The binder covers a mostly helical surface of a response regulator transcription factor from Adlercreutzia, where leucine and methionine side chains lie among charged residues, beside a short polar loop. The binder is an 80-residue minibinder that meets this surface with two helices. All structures and all gains or losses in binding described here come from computation, and none has been checked by experiment.

Target sequence: MAAVAVIAIVTLLVLNKREIDERWGLAFLGKRATEEDERSRLAHRCAEVATRGRLTPREGEVLELLAEGKSLSGVASELIIAEGTAKAHTRHIYEKLGINTRQELLDLLMAES

Starting binder sequence: SEEDKALEQEIEDFKNNLQTYKNLQKKLRRTEKEVAETGSPALAERAELQRILLRLYRKGLIESREKIREGKRRRAAAAA

Each round edits the template, meaning the best design so far, and is compared with it.

Round 1. What does Y57R+S64E, both in helix 2, do to the starting design?

Result: The pair is expected to hurt and is dropped. Binder Tyr57 rests against target Glu68, Gly69, Arg102 and Leu106, and hydrogen-bonds to Arg102 and the Leu66 backbone. Binder Ser64 has no stable contact. The variant cannot be placed reliably, so its contacts are unknown. Trading a ring for a positive charge beside target Arg102 is a plausible cause, but the edits are not separated.

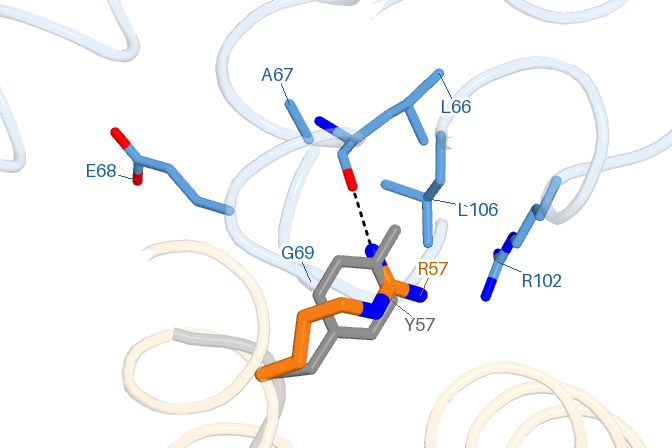
Y57R, with the old side chain in gray, the new in orange, and target residues including Glu68, Arg102 and Leu106 in blue. Dashes in these pictures mark polar contacts in a single prediction; some don't hold up in repeat predictions, and the text doesn't count them.

Round 2. How does R46L in helix 2 fare?

Result: It is expected to help greatly, and the variant becomes the template. Binder Arg46 only grazes target Met110, whereas Leu46 packs against it. A nonpolar side chain probably suits that methionine better than a long, charged one.

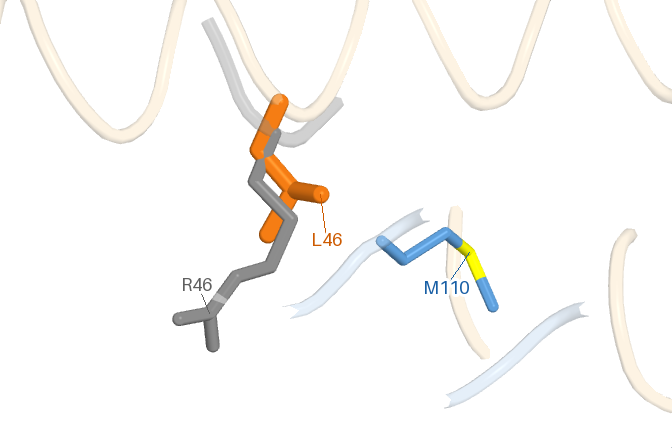
R46L beside target Met110.

Round 3. What follows from E10H in helix 1?

Result: This edit is expected to hurt badly and is not kept. Binder Glu10 hydrogen-bonds to target Ser71 and Ser73, while His10 finds no lasting partner. Binder Asp13 also loses its bond to the target Leu72 backbone, and binder Asn17 lets go of target Arg102. The carboxylate, a good acceptor for serine hydroxyls, seems to steady a wider polar network.

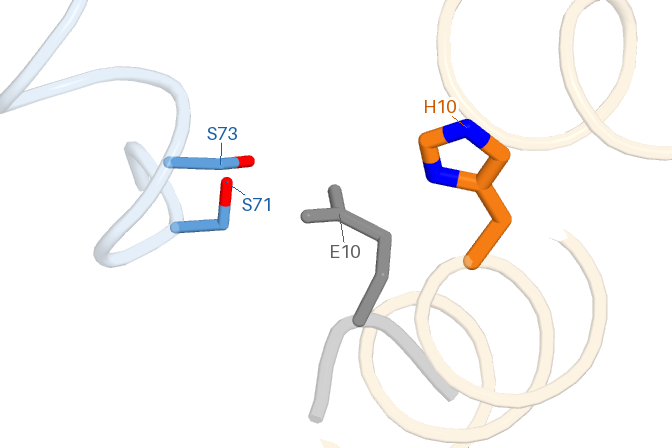
E10H with target Ser71 and Ser73.

Round 4. What about T20A+K67Y, one edit in each helix?

Result: Together they are expected to hurt, so the template stays. Binder Thr20 lies against target Gln103 and Leu106, which the smaller Ala20 hardly reaches. Binder Lys67 hydrogen-bonds to target Ser73, while Tyr67 only leans on it. Either the lost packing or the lost bond could be responsible.

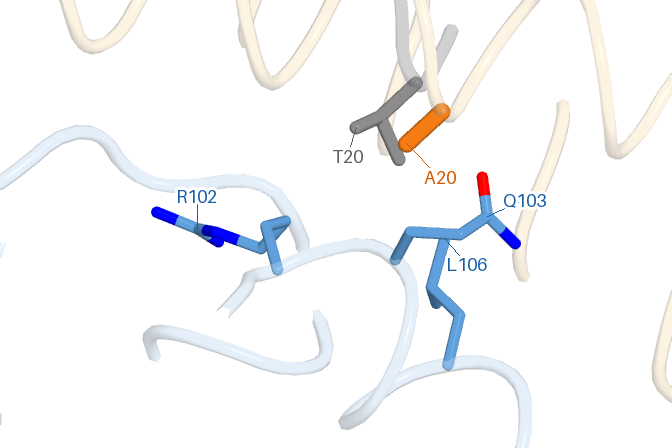
T20A with target Arg102, Gln103 and Leu106.

Round 5. Does Q50M in helix 2 change predicted binding?

Result: Yes, it is expected to hurt, and glutamine is retained. Binder Gln50 and Met50 both pack against target Met110, so the contacts do not explain the difference. A more hydrophobic neighbor for that methionine is not automatically favored.

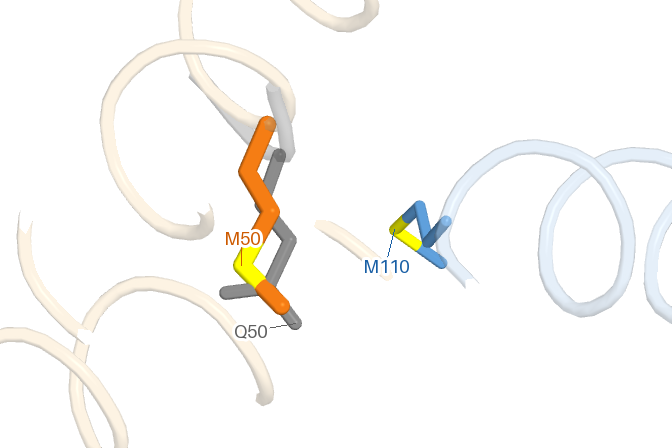
Q50M next to target Met110.

Round 6. What happens with E45Y+E63Y in helix 2?

Result: The two tyrosines are expected to hurt severely and are discarded. Binder Glu45 has no consistent partner, but binder Glu63 forms a salt bridge with target Lys70. No trustworthy placement emerges for the variant. A neutral tyrosine cannot replace that charge pair, which may matter, though the edit at position 45 could also contribute.

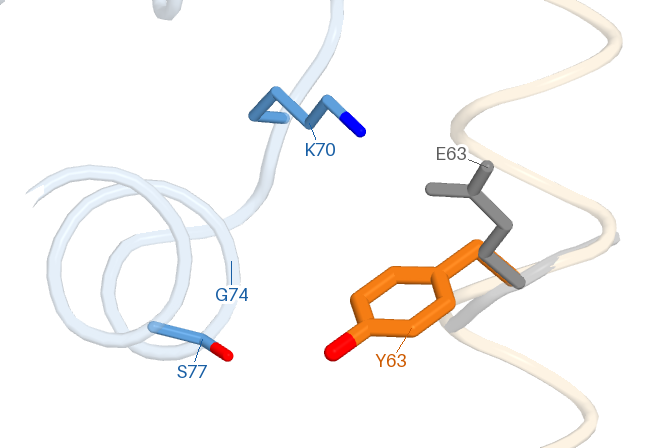
E63Y, with the variant laid onto the earlier design's pose, near target Lys70, Gly74 and Ser77.

Round 7. And E63R on its own?

Result: It is expected to hurt a great deal, leaving the template unchanged. The salt bridge from binder Glu63 to target Lys70 disappears, and Arg63 makes no stable contact. This single edit suggests that the position needs a negative charge, or at least cannot take a positive one facing the lysine.

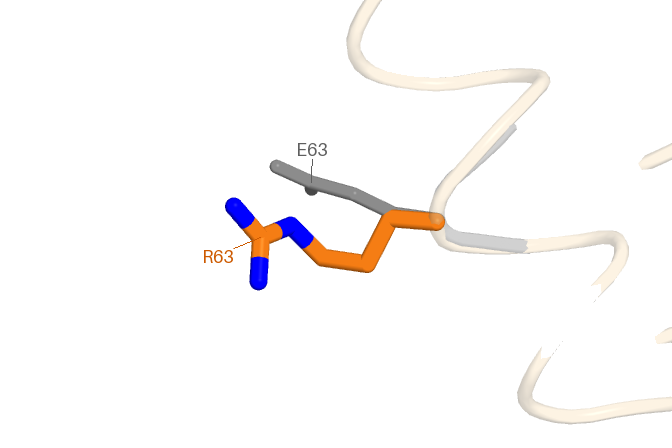
E63R, with the old binder laid onto the new pose and no target residue close enough to draw.

Round 8. How does R30K+Y57F, spanning both helices, compare?

Result: The combination is expected to help, and both edits enter the template. Binder position 30 has no steady contact as arginine or lysine. Binder Phe57 gives up the tyrosine's hydrogen bonds but keeps its packing against target Glu68, Gly69, Arg102 and Leu106, and adds Ala67. Binder Leu53 slips away from target Leu42. The hydroxyl thus looks dispensable, perhaps because burying it costs as much as its bonds repay, but the gain cannot be assigned to either edit alone.

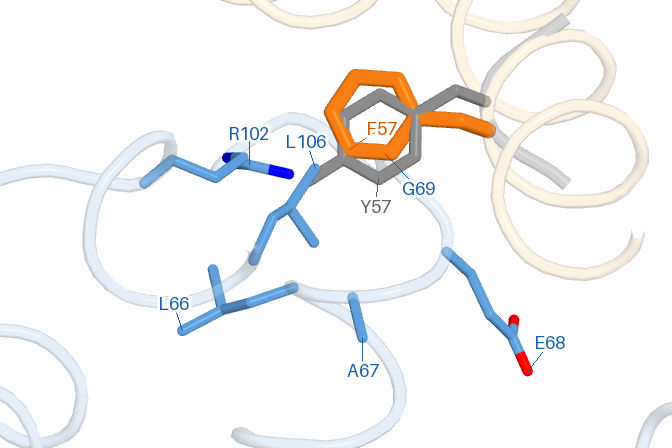
Y57F, with the old binder laid onto the new pose, among target Leu66, Ala67, Glu68, Gly69, Arg102 and Leu106.

Round 9. What is the effect of I52R+L56Y in helix 2?

Result: These edits are expected to hurt greatly, and neither is kept. Binder Ile52 packs against target Glu38 and Arg41. Arg52 adds a salt bridge to Glu38 but loses Arg41. Binder Tyr56 touches target Leu42 and Glu68, as Leu56 does, while binder Phe57 loses target Ala67. Repulsion from target Arg41 or crowding by the tyrosine may outweigh the new charge pair.

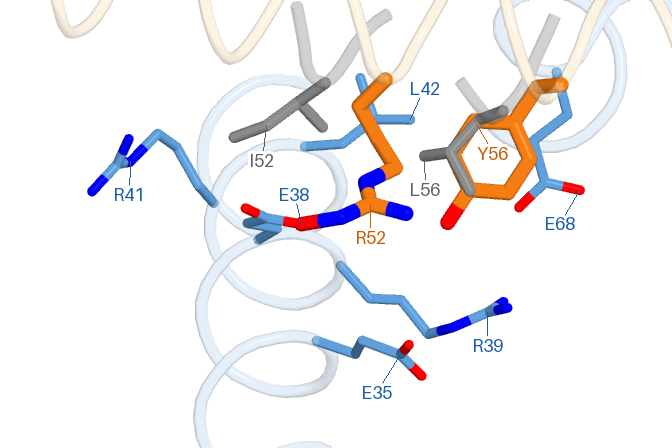
I52R+L56Y with target residues including Glu38, Arg41, Leu42 and Glu68.

Round 10. Where does L53F in helix 2 lead?

Result: It is expected to help and is carried forward. Binder Leu53 touches only target Met110, whereas Phe53 also reaches Leu42, Arg45, Ala67 and Leu109. Other contacts shift: binder Leu24 gains target Leu106 as binder Thr20 loses it, and binder Leu46 moves from target Met110 to Glu112. The gain may reflect the ring's fit in this largely nonpolar pocket, the surrounding rearrangement, or both.

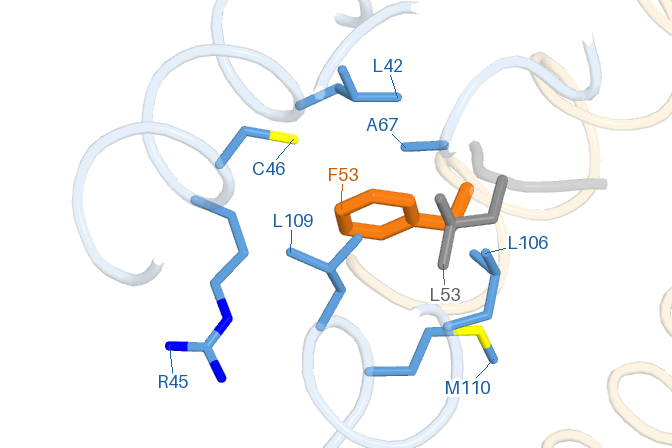
L53F with target residues including Leu42, Arg45, Ala67, Leu109 and Met110.

Round 11. What does F53G do at that same position?

Result: It is expected to make little difference, and the template keeps Phe53. Binder Gly53 loses the ring's contacts and merely brushes target Met110. Meanwhile binder Thr20, Leu49 and Phe57 pick up target Leu106, Met110 and Glu68 respectively, though some other contacts go. Repacking may compensate, but the contacts do not fully explain the tie. Filling the pocket is probably not the whole reason phenylalanine outdoes leucine.

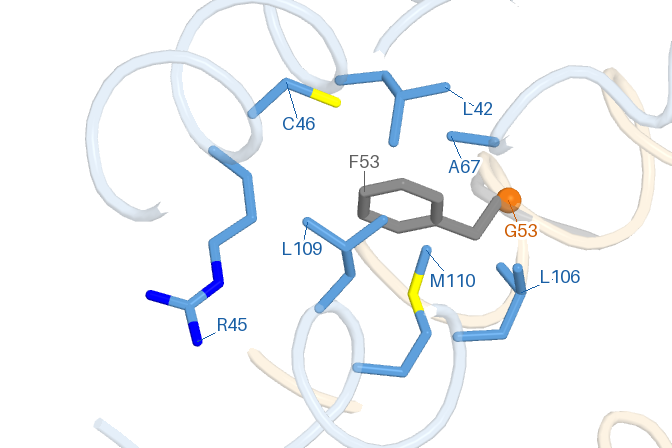
F53G with target residues including Leu42, Leu109 and Met110.

Round 12. How does the design respond to L24I+L49F, one in each helix?

Result: The pair is expected to hurt and is set aside. Binder Ile24 keeps the leucine's contacts with target Leu106 and Met110. Binder Phe49 adds target Arg41 and Met110 to the Arg45 contact of Leu49, while binder Leu46 loses target Glu112. The contacts give no clear cause. Isoleucine's weaker preference for helices and the ring's bulk are both possibilities.

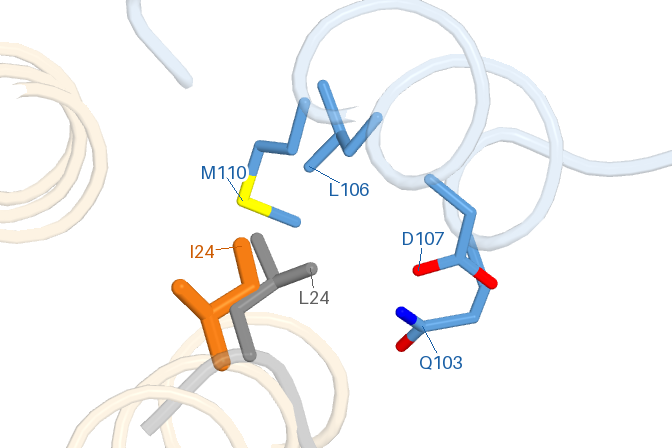
L24I with target Gln103, Leu106, Asp107 and Met110.

Round 13. What comes of F53Y+G60K in helix 2?

Result: It is expected to hurt heavily, so the template stands. Binder Phe53 occupies the pocket by target Leu42 and Leu109, and binder Gly60 comes close enough to target Glu68 for a hydrogen bond between their backbones. The variant has no dependable modelled position. A lysine may block that close approach, or the pocket may disfavor a hydroxyl.

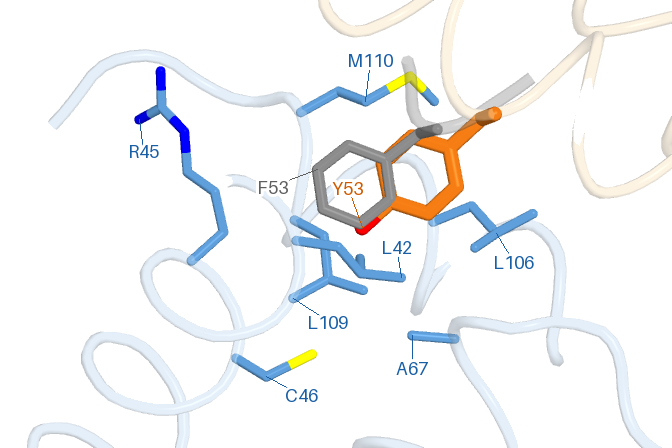
F53Y with target residues including Leu42, Arg45, Ala67 and Leu109.

Round 14. What should be expected of R55Y+S64F in helix 2?

Result: The edits are expected to hurt and are left behind. Binder Arg55 forms a salt bridge with target Glu38, while Tyr55 only packs against Glu35 and Glu38. Binder Phe64 presses on target Ser71, which Ser64 scarcely meets, and binder Glu10 and Asp13 lose their hydrogen bonds to target Ser71 and Leu72 respectively. The new aromatic packing apparently does not repay the lost polar contacts.

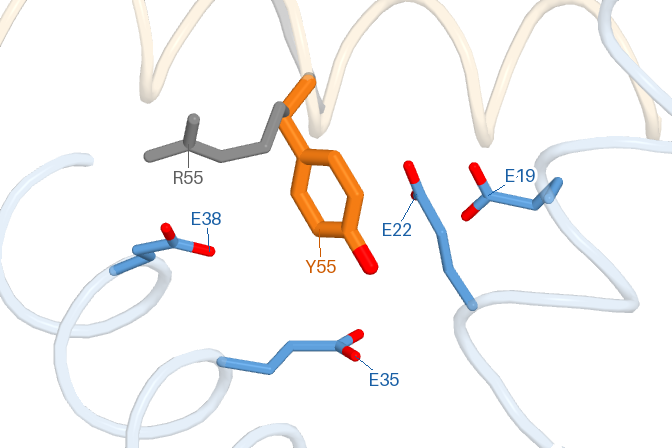
R55Y, with the old binder laid onto the new pose, and target residues including Glu35 and Glu38.

Round 15. How does N17L+T20H in helix 1 turn out?

Result: This change is expected to hurt sharply and is not adopted. Binder Asn17 hydrogen-bonds to target Arg102, whereas Leu17 lies against target Gly69 and Ser71. Binder His20 goes beyond the threonine's packing on target Gln103, bonding to it and touching Arg102 and Leu106. Binder Asp13 loses its hold on target Ser71 and Leu72. Damage to the polar network is a likely reason, though neither edit is tested alone.

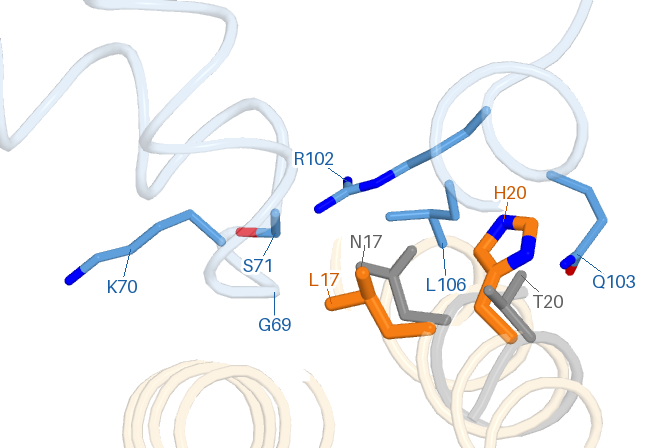
N17L+T20H, with the old binder laid onto the new pose, and target residues including Gly69, Ser71, Arg102 and Gln103.

Round 16. What does A44K in helix 2 bring?

Result: Predicted binding stays about the same, and the edit is not taken up. Neither Ala44 nor Lys44 of the binder has a stable target contact, which probably explains the indifference.

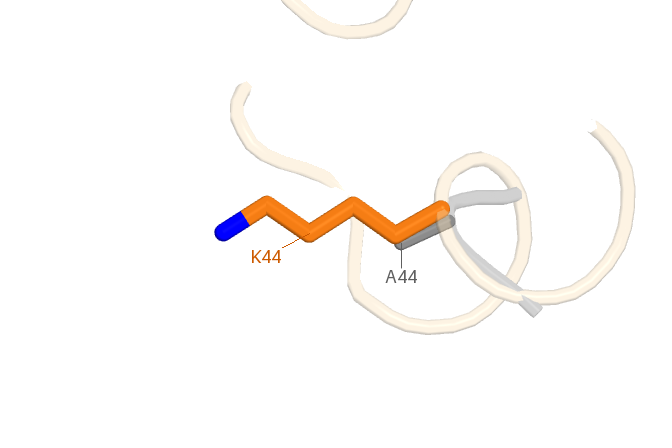
A44K, with no target residue near enough to draw.

The best design overall is the template from round 10, carrying R30K+R46L+L53F+Y57F. It is predicted to bind far better than the starting design, and its interface is modelled with confidence.

Final binder sequence: SEEDKALEQEIEDFKNNLQTYKNLQKKLRKTEKEVAETGSPALAELAELQRIFLRLFRKGLIESREKIREGKRRRAAAAA

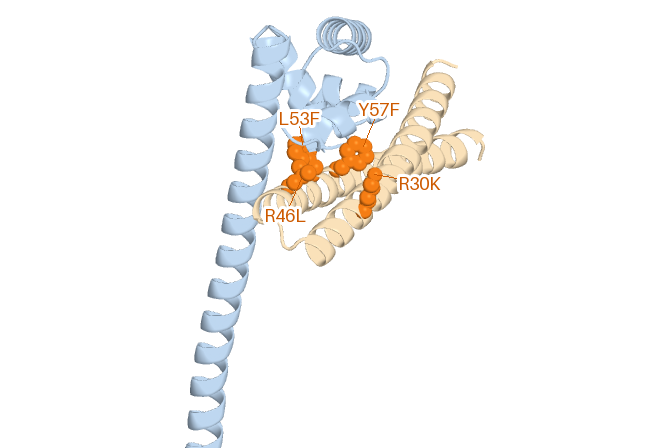
The whole final complex, with the target in pale blue, the binder in pale orange, and side chains that differ from the start as orange spheres.

For this target, the predictions favor a nonpolar center bordered by well-matched polar contacts. In the center, they favor leucine over arginine at binder position 46, near the target's stretch from Met110 to Glu112, and a phenyl ring at binder position 57, against target Gly69, Arg102 and Leu106. At binder position 53, phenylalanine does better than leucine, although glycine does about as well as phenylalanine. Binder Leu24, Leu49, Ile52 and Leu56 supply aliphatic packing, and binder position 50 prefers glutamine to methionine.

At the border, the clearest preferences are for binder Glu10 facing target Ser71 and Ser73, and binder Glu63 facing target Lys70. Paired edits give less direct support for binder Asn17 at target Arg102, binder Thr20 at target Gln103, binder Arg55 at target Glu38, binder Lys67 at target Ser73, and binder Gly60 where the backbones meet. The predictions disfavor reversing a paired charge, trading these polar partners for bulky side chains, and enlarging residues merely to add contacts.